Substitutions in a nanobody against KaiC

The surface covered by this nanobody lay on the KaiC domain of the circadian clock oscillator protein KaiC from Prochlorococcus marinus subsp. pastoris. It included a strand with backbone groups available for hydrogen bonding, surrounded by helices and loops that mixed hydrophobic and charged side chains.

The target sequence was: IRISSGVKDLDEMCGGGYFQDSIILATGATGTGKTMLVSKFIEDAYNNKERAILFAYEESRAQLNRNATSWGIDFEKMENEGLLKIICAYPESTGLEDHLQIIKSQINEFKPKRLAIDSLSALARGVSLNAFRQFVIGVTGYSKQEEIAGFFTNTAEEFMGSHSITDSHISTITDTILLLQYVEIKGEMARAINVFKMRGSWHDKRIREYIITGQGPEIKDSFSNFEQIFSGAPHRVISDQSIPNVFKGIEKN

The starting nanobody was: EVQLVESGGGLVQPGGSLRLSCAASGFTFSDYNMSWVRQAPGKGLEWIGTIRVSGKPFYNPSLKSLVTISRDNSKNTLYLQMNSLRAEDTATYYCAATGKKNRILFGGGFDYWGQGTTVTVSS

The predicted pose of the binder on its target:
């Protein structure tokens, strides 16, 4: 029932890992490690001899390979062994309906146990909220039908930036939400990870500092000051139904 | 009532420098941490950096050597100095504000955003 995130400490924070047929959303700023978590998710499938498929809408194959190598992960080897398929595409190359059909076709052909999309926010740019909502419903519904664990990334700030994409129902259909942030701790910049939501399981509610190493993330002890940081952040109160609501205070004129 | 207005954008050649300004009104500027965020065409938001009320800046590690953020509380103005500009620095640049107690540098939301100024780096 449980599958590993590929990061032991994160599995502990999630009460033993993700659920096998669940949808995980990782949200945060560029550079906070969303793609690293995707890469660890894929590596765990490989280590269990299971197939994973990655749809990459943000980075080229070369960049993905270089980044993964910096975390000790060899995507080329995994693809050569037939246990990973990477599909790189530009979101603008076709419409969302076509992207959904491509995803379904590739899943049907490759029969993966894990699906990763990096990123949903890349696909959300330049489309209506309703079209994006239909896409998310479609991909999550298909993933659950095929009993596939889905790991999707999202840049929360983008939903509020250029297109006011704030209510996509992503939080309603996601089972696990991970927040990745840059924070200040004792006068120094740090990265923080928080299991914001986990349906059907206990999870560590504390915010944890982490560092990025040549073997992936190393999660450190929590700091009590993070409780004050979150409680004192205006518009930080995210409804349990939506992550895009983090930036609802910014409306296009 | 609250306004953040960015200025100083435009066309610049690769290798050039540019200084952006953000004029703030409608709130007590000295009580807010100020941030710069950019968005390249077809890309997501990228945090550039945040300068706290104390004047201490924090930068996105990938941009640290390329930018300098400063603030002038007497003029209610935030500044971004960019040097050695490249085509990939073409973007809309936004300023944003959060209260001084907020320890989240980026990823937790901002109270106020500007409407942005466009920088194009092209030969």
């Amino acid at each position: 029932i449980r599958i590993s995130s590929g990061v032991k400490d994160l599995d502990e924070m999630c009460g033993g890992g993700y659920f096998q047929d669940s949808i995980i959303l990782a949200t945060g700023a560029t550079g906070t490690g969303k793609t690293m978590l995707v890469s660890k998710f894929i590596e765990d499938a490989y280590n269990n001899k299971e197939r994973a498929i990655l749809f990459a809408y943000e980075e080229s194959r070369a960049q993905l390979n270089r980044n993964a190598t910096s975390w000790g992960i060899d995507f080329e080897k995994m693809e050569n062994e037939g246990l990973l398929k990477i599909i790189c595409a530009y979101p603008e190359s076709t419409g969302l309906e076509d992207h959904l059909q491509i995803i379904k076709s590739q899943i049907n052909e490759f029969k993966p146990k894990r699906l990763a999309i990096d990123s949903l926010s890349a696909l959300a740019r330049g489309v209506s909220l309703n079209a994006f909502r239909q896409f998310v419903i479609g991909v999550t519904g298909y993933s659950k039908q095929e009993e596939i664990a889905g790991f999707f990334t999202n840049t929360a700030e983008e939903f509020m930036g250029s297109h006011s994409i704030t209510d996509s129902h992503i939080s309603t259909i996601t089972d696990t939400i991970l927040l990745l942030q840059y924070v200040e701790i004792k006068g120094e910049m740090a990265r923080a990870i928080n299991v914001f939501k986990m349906r059907g399981s206990w999870h560590d509610k504390r915010i944890r500092e982490y560092i990025i190493t040549g073997q992936g993330p190393e999660i450190k002890d929590s700091f009590s000051n993070f409780e004050q940081i979150f409680s004192g952040a205006p518009h930080r109160v995210i409804s349990d139904q939506s992550i895009p609501n983090v930036f609802k205070g910014i409306e296009k004129n | 009532e609250v306004q953040l207005v960015e200025s100083g954008g435009g066309l610049v050649q690769p290798g050039g420098s540019l200084r952006l300004s953000c004029a703030a009104s409608g709130f007590t500027f000295s009580d807010y941490n100020m941030s710069w965020v950019r968005q390249a065409p077809g890309k997501g938001l990228e945090w550039i950096g945040t300068i706290r009320v104390s004047g201490k800046p924090f930068y996105n590690p990938s941009l640290k050597s390329l930018v300098t953020i400063s603030r002038d509380n007497s003029k209610n103005t935030l500044y971004l100095q960019m040097n050695s500009l490249r085509a990939e620095d073409t973007a809309t640049y936004y300023c944003a504000a959060t209260g001084k107690k907020n320890r989240i540098l980026f990823g937790g939301g901002f109270d106020y955003w500007g409407q942005g100024t466009t920088v194009t780096v092209s030969s």

Numbering ran sequentially along each chain, with no antibody scheme. All structures and changes in binding came from computation, and none was measured.

At the start, the nanobody's third binding loop, CDR3, paired its backbone with KaiC Y182 and E184. Its CDR2 loop met KaiC E184 and G187 through M189, while framework residue W47 rested on KaiC Y182 and M189. Each candidate was made from the best design so far, the parent, and compared with it.

The first candidate changed F to N at position 58 in CDR2, and predicted affinity fell sharply. The phenylalanine had lain against KaiC E184, G187, E188 and M189, whereas the variant could not be placed reliably. A small polar amide probably could not replace the ring's broad packing surface.

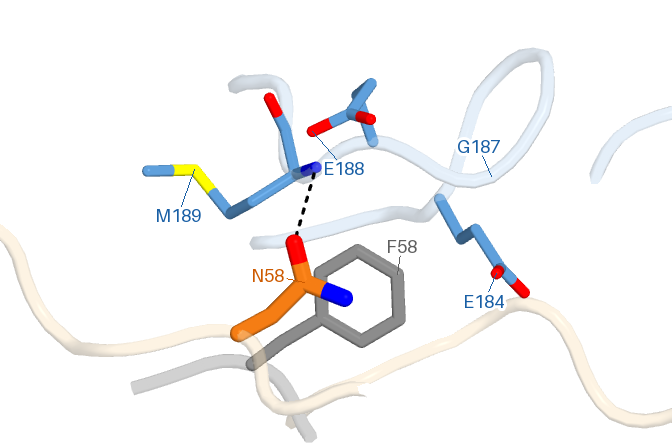
F to N at position 58, with the old side chain gray, the new one orange, and KaiC E184, G187, E188 and M189 blue. The close-ups each come from a single predicted structure, whose polar contacts are dashed; the text counts only contacts that most of the models share.

Changing N to S at position 102 and F to M at position 110, both in CDR3, strengthened the modelled interaction. N102 had packed against KaiC A233, but the serine made no lasting contact. M110 grazed KaiC E157 and R236, where F110 had lacked a steady partner. The binder shifted, and these sparse contacts did not explain the gain. This candidate became the parent.

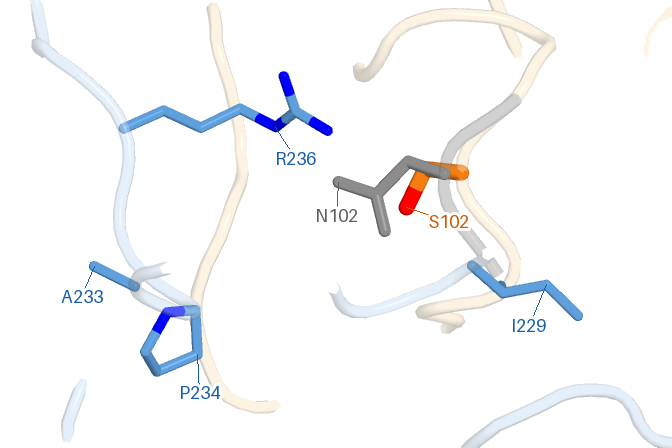
N to S at position 102, near KaiC I229, A233, P234 and R236.

With G to M at position 107 and G to L at position 109, predicted affinity fell. A backbone hydrogen bond from G107 to KaiC Q181 gave way to methionine packing, and position 109 exchanged glancing contacts with KaiC E157 and R236 for others with P234 and K248. As the binder moved, its framework W113 left KaiC E157. Either added side chain might have disturbed this glycine-rich stretch.

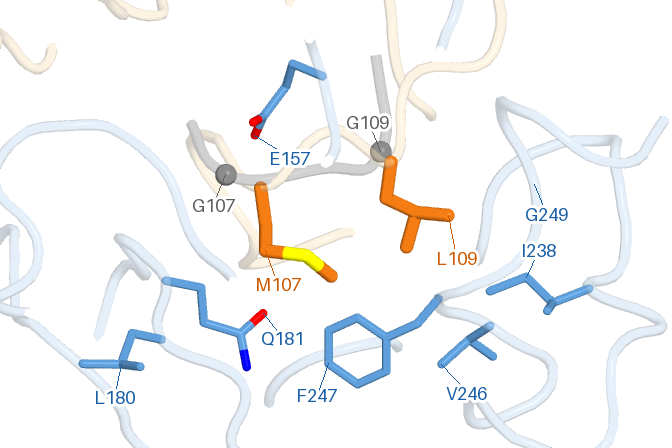
G to M at position 107 and G to L at position 109, with KaiC E157, Q181 and V246.

Reverting S to N at position 102 made the nanobody far less likely to bind, by the model. The serine had held no steady contact, yet restoring asparagine left the binding arrangement uncertain. Serine therefore mattered in this parent, perhaps through loop shape. Context seemed important, since N102 had been accommodated alongside the original F110.

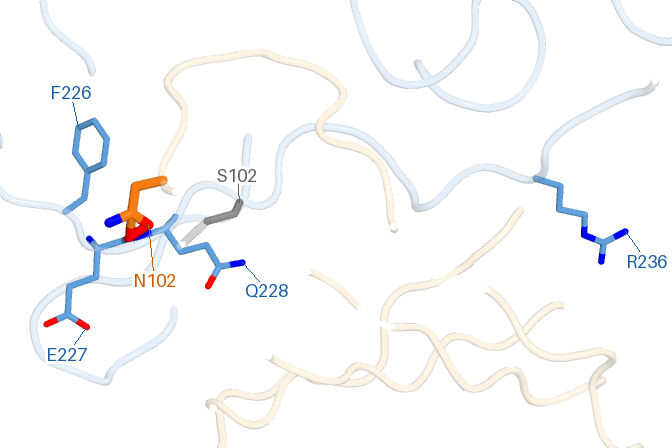
S to N at position 102, with KaiC F226, E227, Q228 and R236.

The pairing of F to W at position 58 with Y to D at position 112 was predicted to destabilize the complex greatly. F58 had covered the patch around KaiC M189, while Y112 in CDR3 had no consistent partner. No dependable placement emerged, so the larger ring and the new charge could not be judged separately.

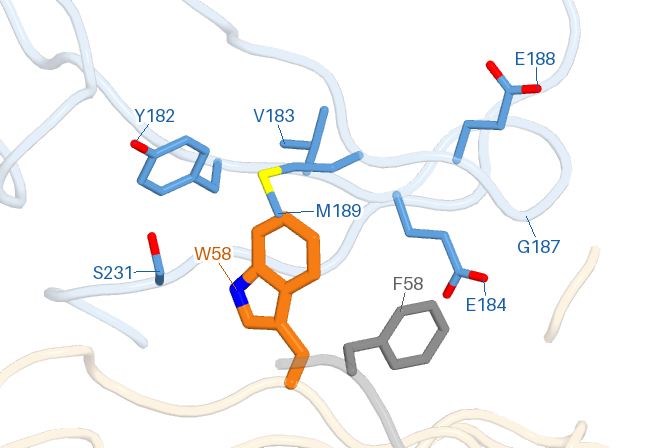
F to W at position 58, among KaiC Y182, E184, G187 and M189.

After K to S at position 56 in CDR2, the modelled interaction became much weaker. The lysine had donated a hydrogen bond to the backbone of KaiC G187. Serine was plausibly too short to do the same, although the variant's structure was too uncertain to confirm this.

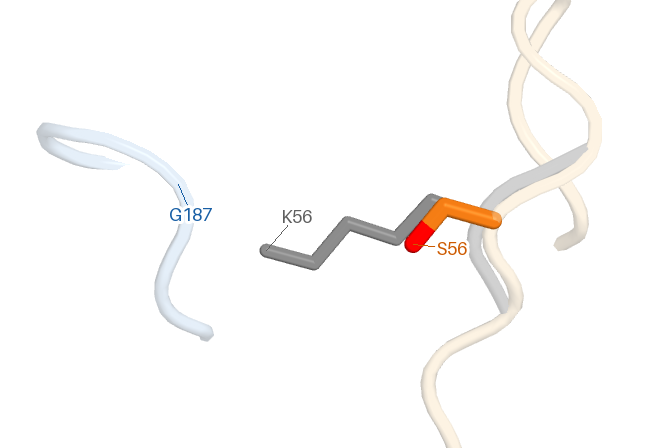
K to S at position 56 beside KaiC G187, with the variant overlaid on the parent's pose.

Substituting G to Y at position 107 lowered predicted affinity steeply. The ring packed against KaiC A156, L179, Q181 and V237, and binder P61 gained contact with KaiC Y182. However, the displaced loop lost its backbone hydrogen bonds from positions 106, 107 and 108 to KaiC Y182, Q181 and E157, respectively, and binder W113 also left E157. New packing apparently could not repay the loss of backbone pairing.

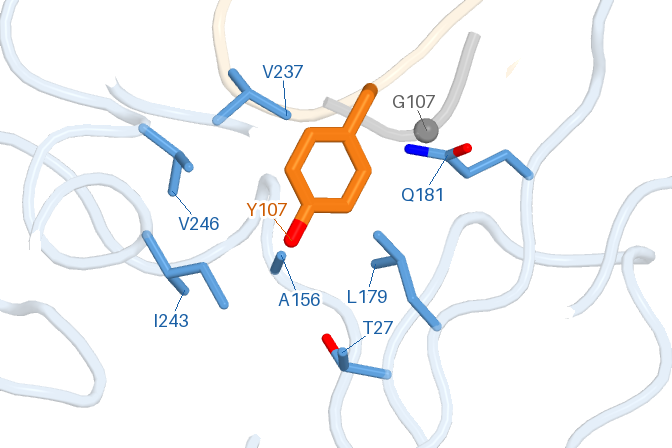
G to Y at position 107, with KaiC A156, L179, Q181 and V237.

A candidate combining F to W at position 58 with G to R at position 109 was less likely to bind, by the model. Tryptophan kept the phenylalanine's partners, so the larger ring could fit there. R109 settled against KaiC H235, replacing light contacts with E157 and R236, and binder G108 lost its hydrogen bond to KaiC E157. That hinted at a disturbed CDR3, though neither substitution was isolated.

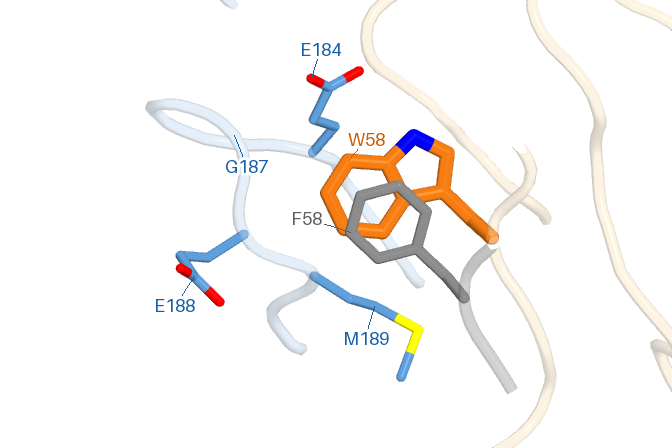
F to W at position 58, beside KaiC E184, G187, E188 and M189.

Together, R to Y at position 52 and G to L at position 108 greatly weakened the modelled interaction. R52 in CDR2 had formed a salt bridge with KaiC E184, which neutral tyrosine could not supply, and the G108 backbone had bonded to KaiC E157. Without a trustworthy structure, either change remained a possible cause.

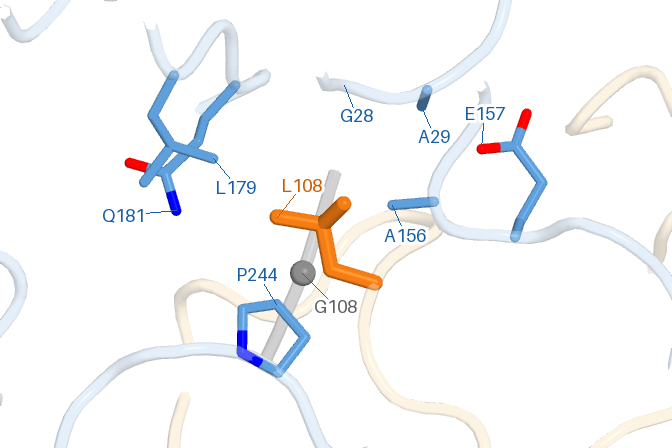
G to L at position 108, near KaiC A156, E157, L179 and Q181.

For R to M at position 103 with F to I at position 106, predicted affinity dropped heavily. R103 had made a salt bridge and a backbone bond with KaiC E184, while F106 had packed against KaiC A29 and E157 and paired with the Y182 backbone. The variant had no clear placement. Losing the charge or trading a flat ring for a branched side chain could have contributed.

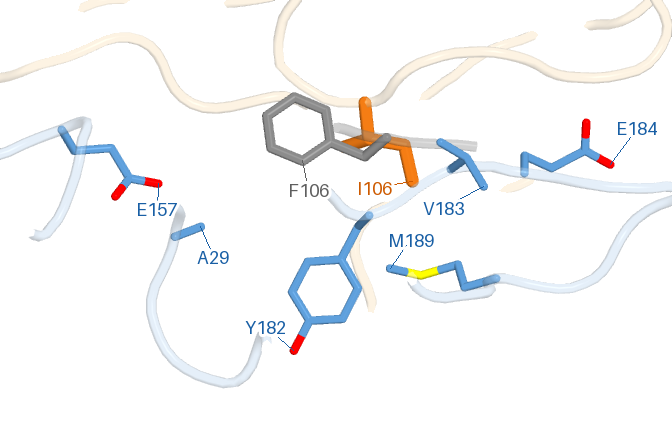
F to I at position 106, with KaiC A29, E157 and Y182.

Introducing G to S at position 107 and G to R at position 108 was predicted to destabilize the complex severely. The arginine reached KaiC E157, E158 and I243, but S107 only brushed KaiC Q181, where glycine had hydrogen bonded. Binder F106 lost its backbone bond to KaiC Y182, and both it and W113 left KaiC E157. Placing a positive charge near acidic residues was apparently insufficient compensation.

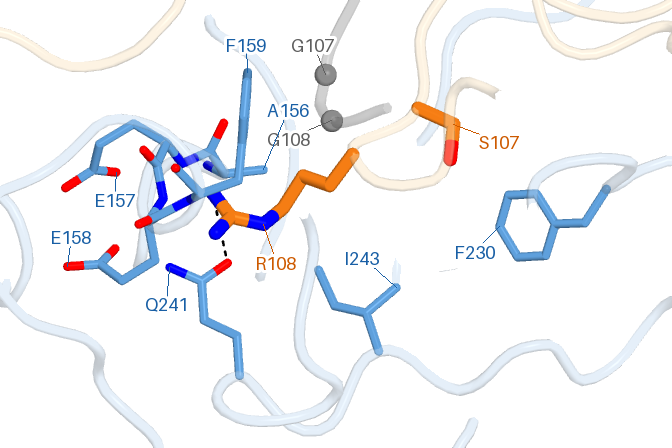
G to S at position 107 and G to R at position 108, with KaiC E157, E158 and I243.

The substitution L to F at position 105 left the nanobody much less likely to bind, by the model. Leucine had paired with the backbone of KaiC Y182 while fitting against Y182, V183 and M189. The variant could not be positioned with confidence, suggesting that this site needed a particular shape as well as hydrophobicity.

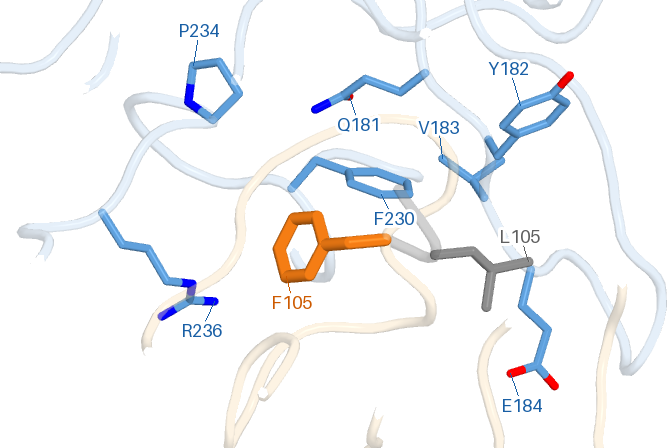
L to F at position 105, overlaid on the parent's pose near KaiC Y182, V183 and E184.

With R to W at position 103 and I to L at position 104, predicted affinity rose. Tryptophan gave up the salt bridge to KaiC E184 but kept the backbone bond, and spread over KaiC Q181, V183, I207, F230 and S242. L104 retained isoleucine's contact with KaiC Q181 but not F230, and binder F106 gained packing against KaiC Y182 as the pose adjusted. Broad aromatic packing may have outweighed the lost charge, but the credit belonged to the pair. This candidate became the parent.

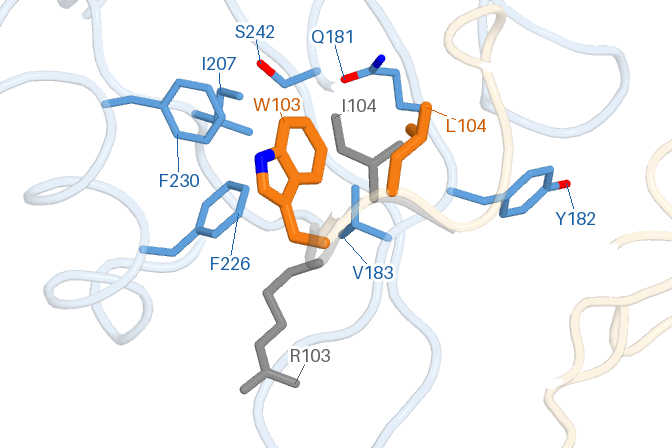
R to W at position 103 and I to L at position 104, among KaiC Q181, V183, I207 and F230.

Changing G to F at position 107 and G to S at position 108 made the modelled interaction far weaker. In the parent, G107 had lightly touched KaiC Q181 and P244, and G108 had paired with the backbone of KaiC N245. No reliable arrangement remained, consistent with a need for glycine's small size or flexibility at 107, although the serine could also have mattered.

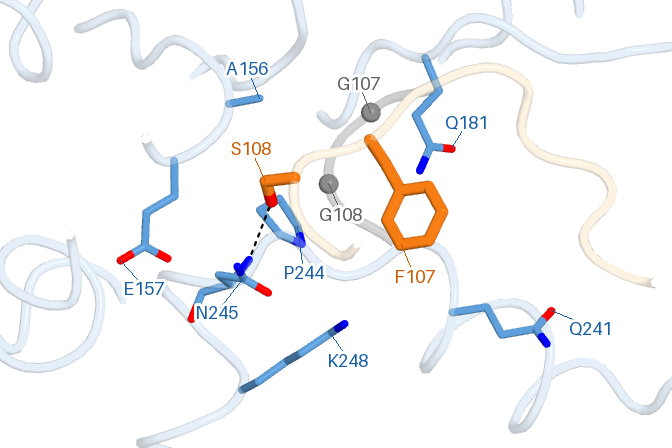
G to F at position 107 and G to S at position 108, with KaiC Q181, P244 and N245.

On its own, G to F at position 108 was predicted to stabilize the complex. The ring packed against KaiC F159, I165 and L179, and the backbone bond switched from KaiC N245 to Q181. Binder W103 lost contact with KaiC I207 in the rearrangement. Covering a hydrophobic patch while still anchoring the backbone probably explained the gain, and this candidate became the parent.

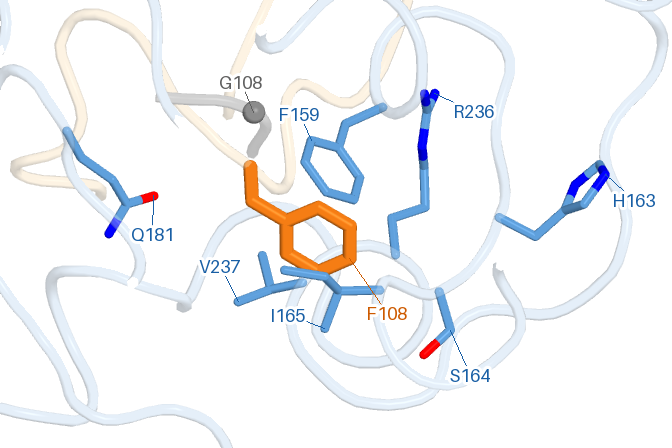
G to F at position 108 near KaiC F159, I165 and Q181, with the old binder overlaid on the new pose.

Following G to E at position 109, predicted affinity fell a long way. Glycine had made no steady contact, and glutamate only skimmed KaiC H235 and R236. The binder shifted, losing the bond from F108 to KaiC Q181 and the packing of F106 and L45 against KaiC Y182 and M160, respectively. The glycine had probably helped its neighbours sit properly.

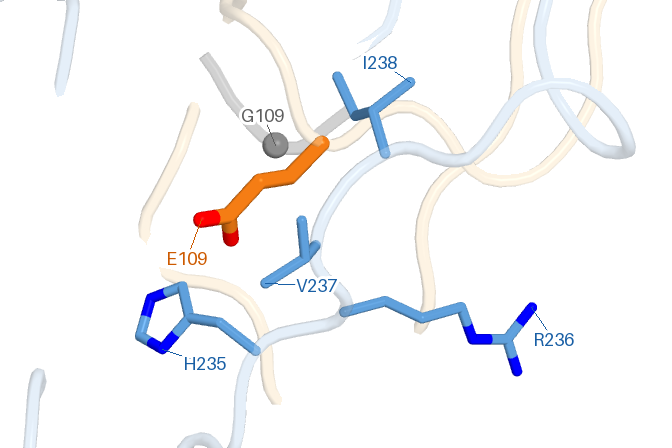
G to E at position 109, beside KaiC H235, R236, V237 and I238.

The best design carried S102, W103, L104, F108 and M110, and its predicted affinity was far above that of the start. Its sequence was: EVQLVESGGGLVQPGGSLRLSCAASGFTFSDYNMSWVRQAPGKGLEWIGTIRVSGKPFYNPSLKSLVTISRDNSKNTLYLQMNSLRAEDTATYYCAATGKKSWLLFGFGMDYWGQGTTVTVSS

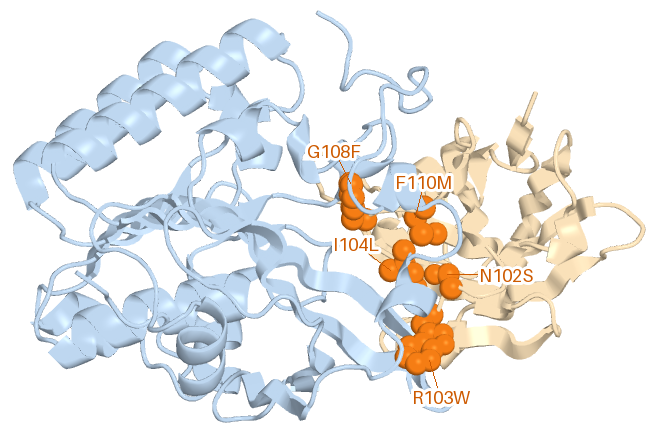
The final complex, with KaiC pale blue, the nanobody pale orange and side chains differing from the start as orange spheres.

The predictions favored a binder whose CDR3 backbone paired with KaiC Y182 and E184 through positions 103, 105 and 106, and bonded to KaiC Q181. On that backbone they preferred tryptophan at 103 together with leucine at 104, leucine at 105, and phenylalanines at 106 and 108, the latter covering KaiC F159, I165 and L179. In CDR2 they favored a long hydrogen bond donor at 56 and an aromatic ring at 58, with R52 retained opposite KaiC E184. Framework L45 and W47 added hydrophobic packing but were never varied.

The predictions argued against a ring at 105, restoring asparagine at 102 alongside M110, and replacing glycine at 107 or 109. Added bulk was favored only where the loop also stayed hydrogen bonded to the KaiC strand through its backbone.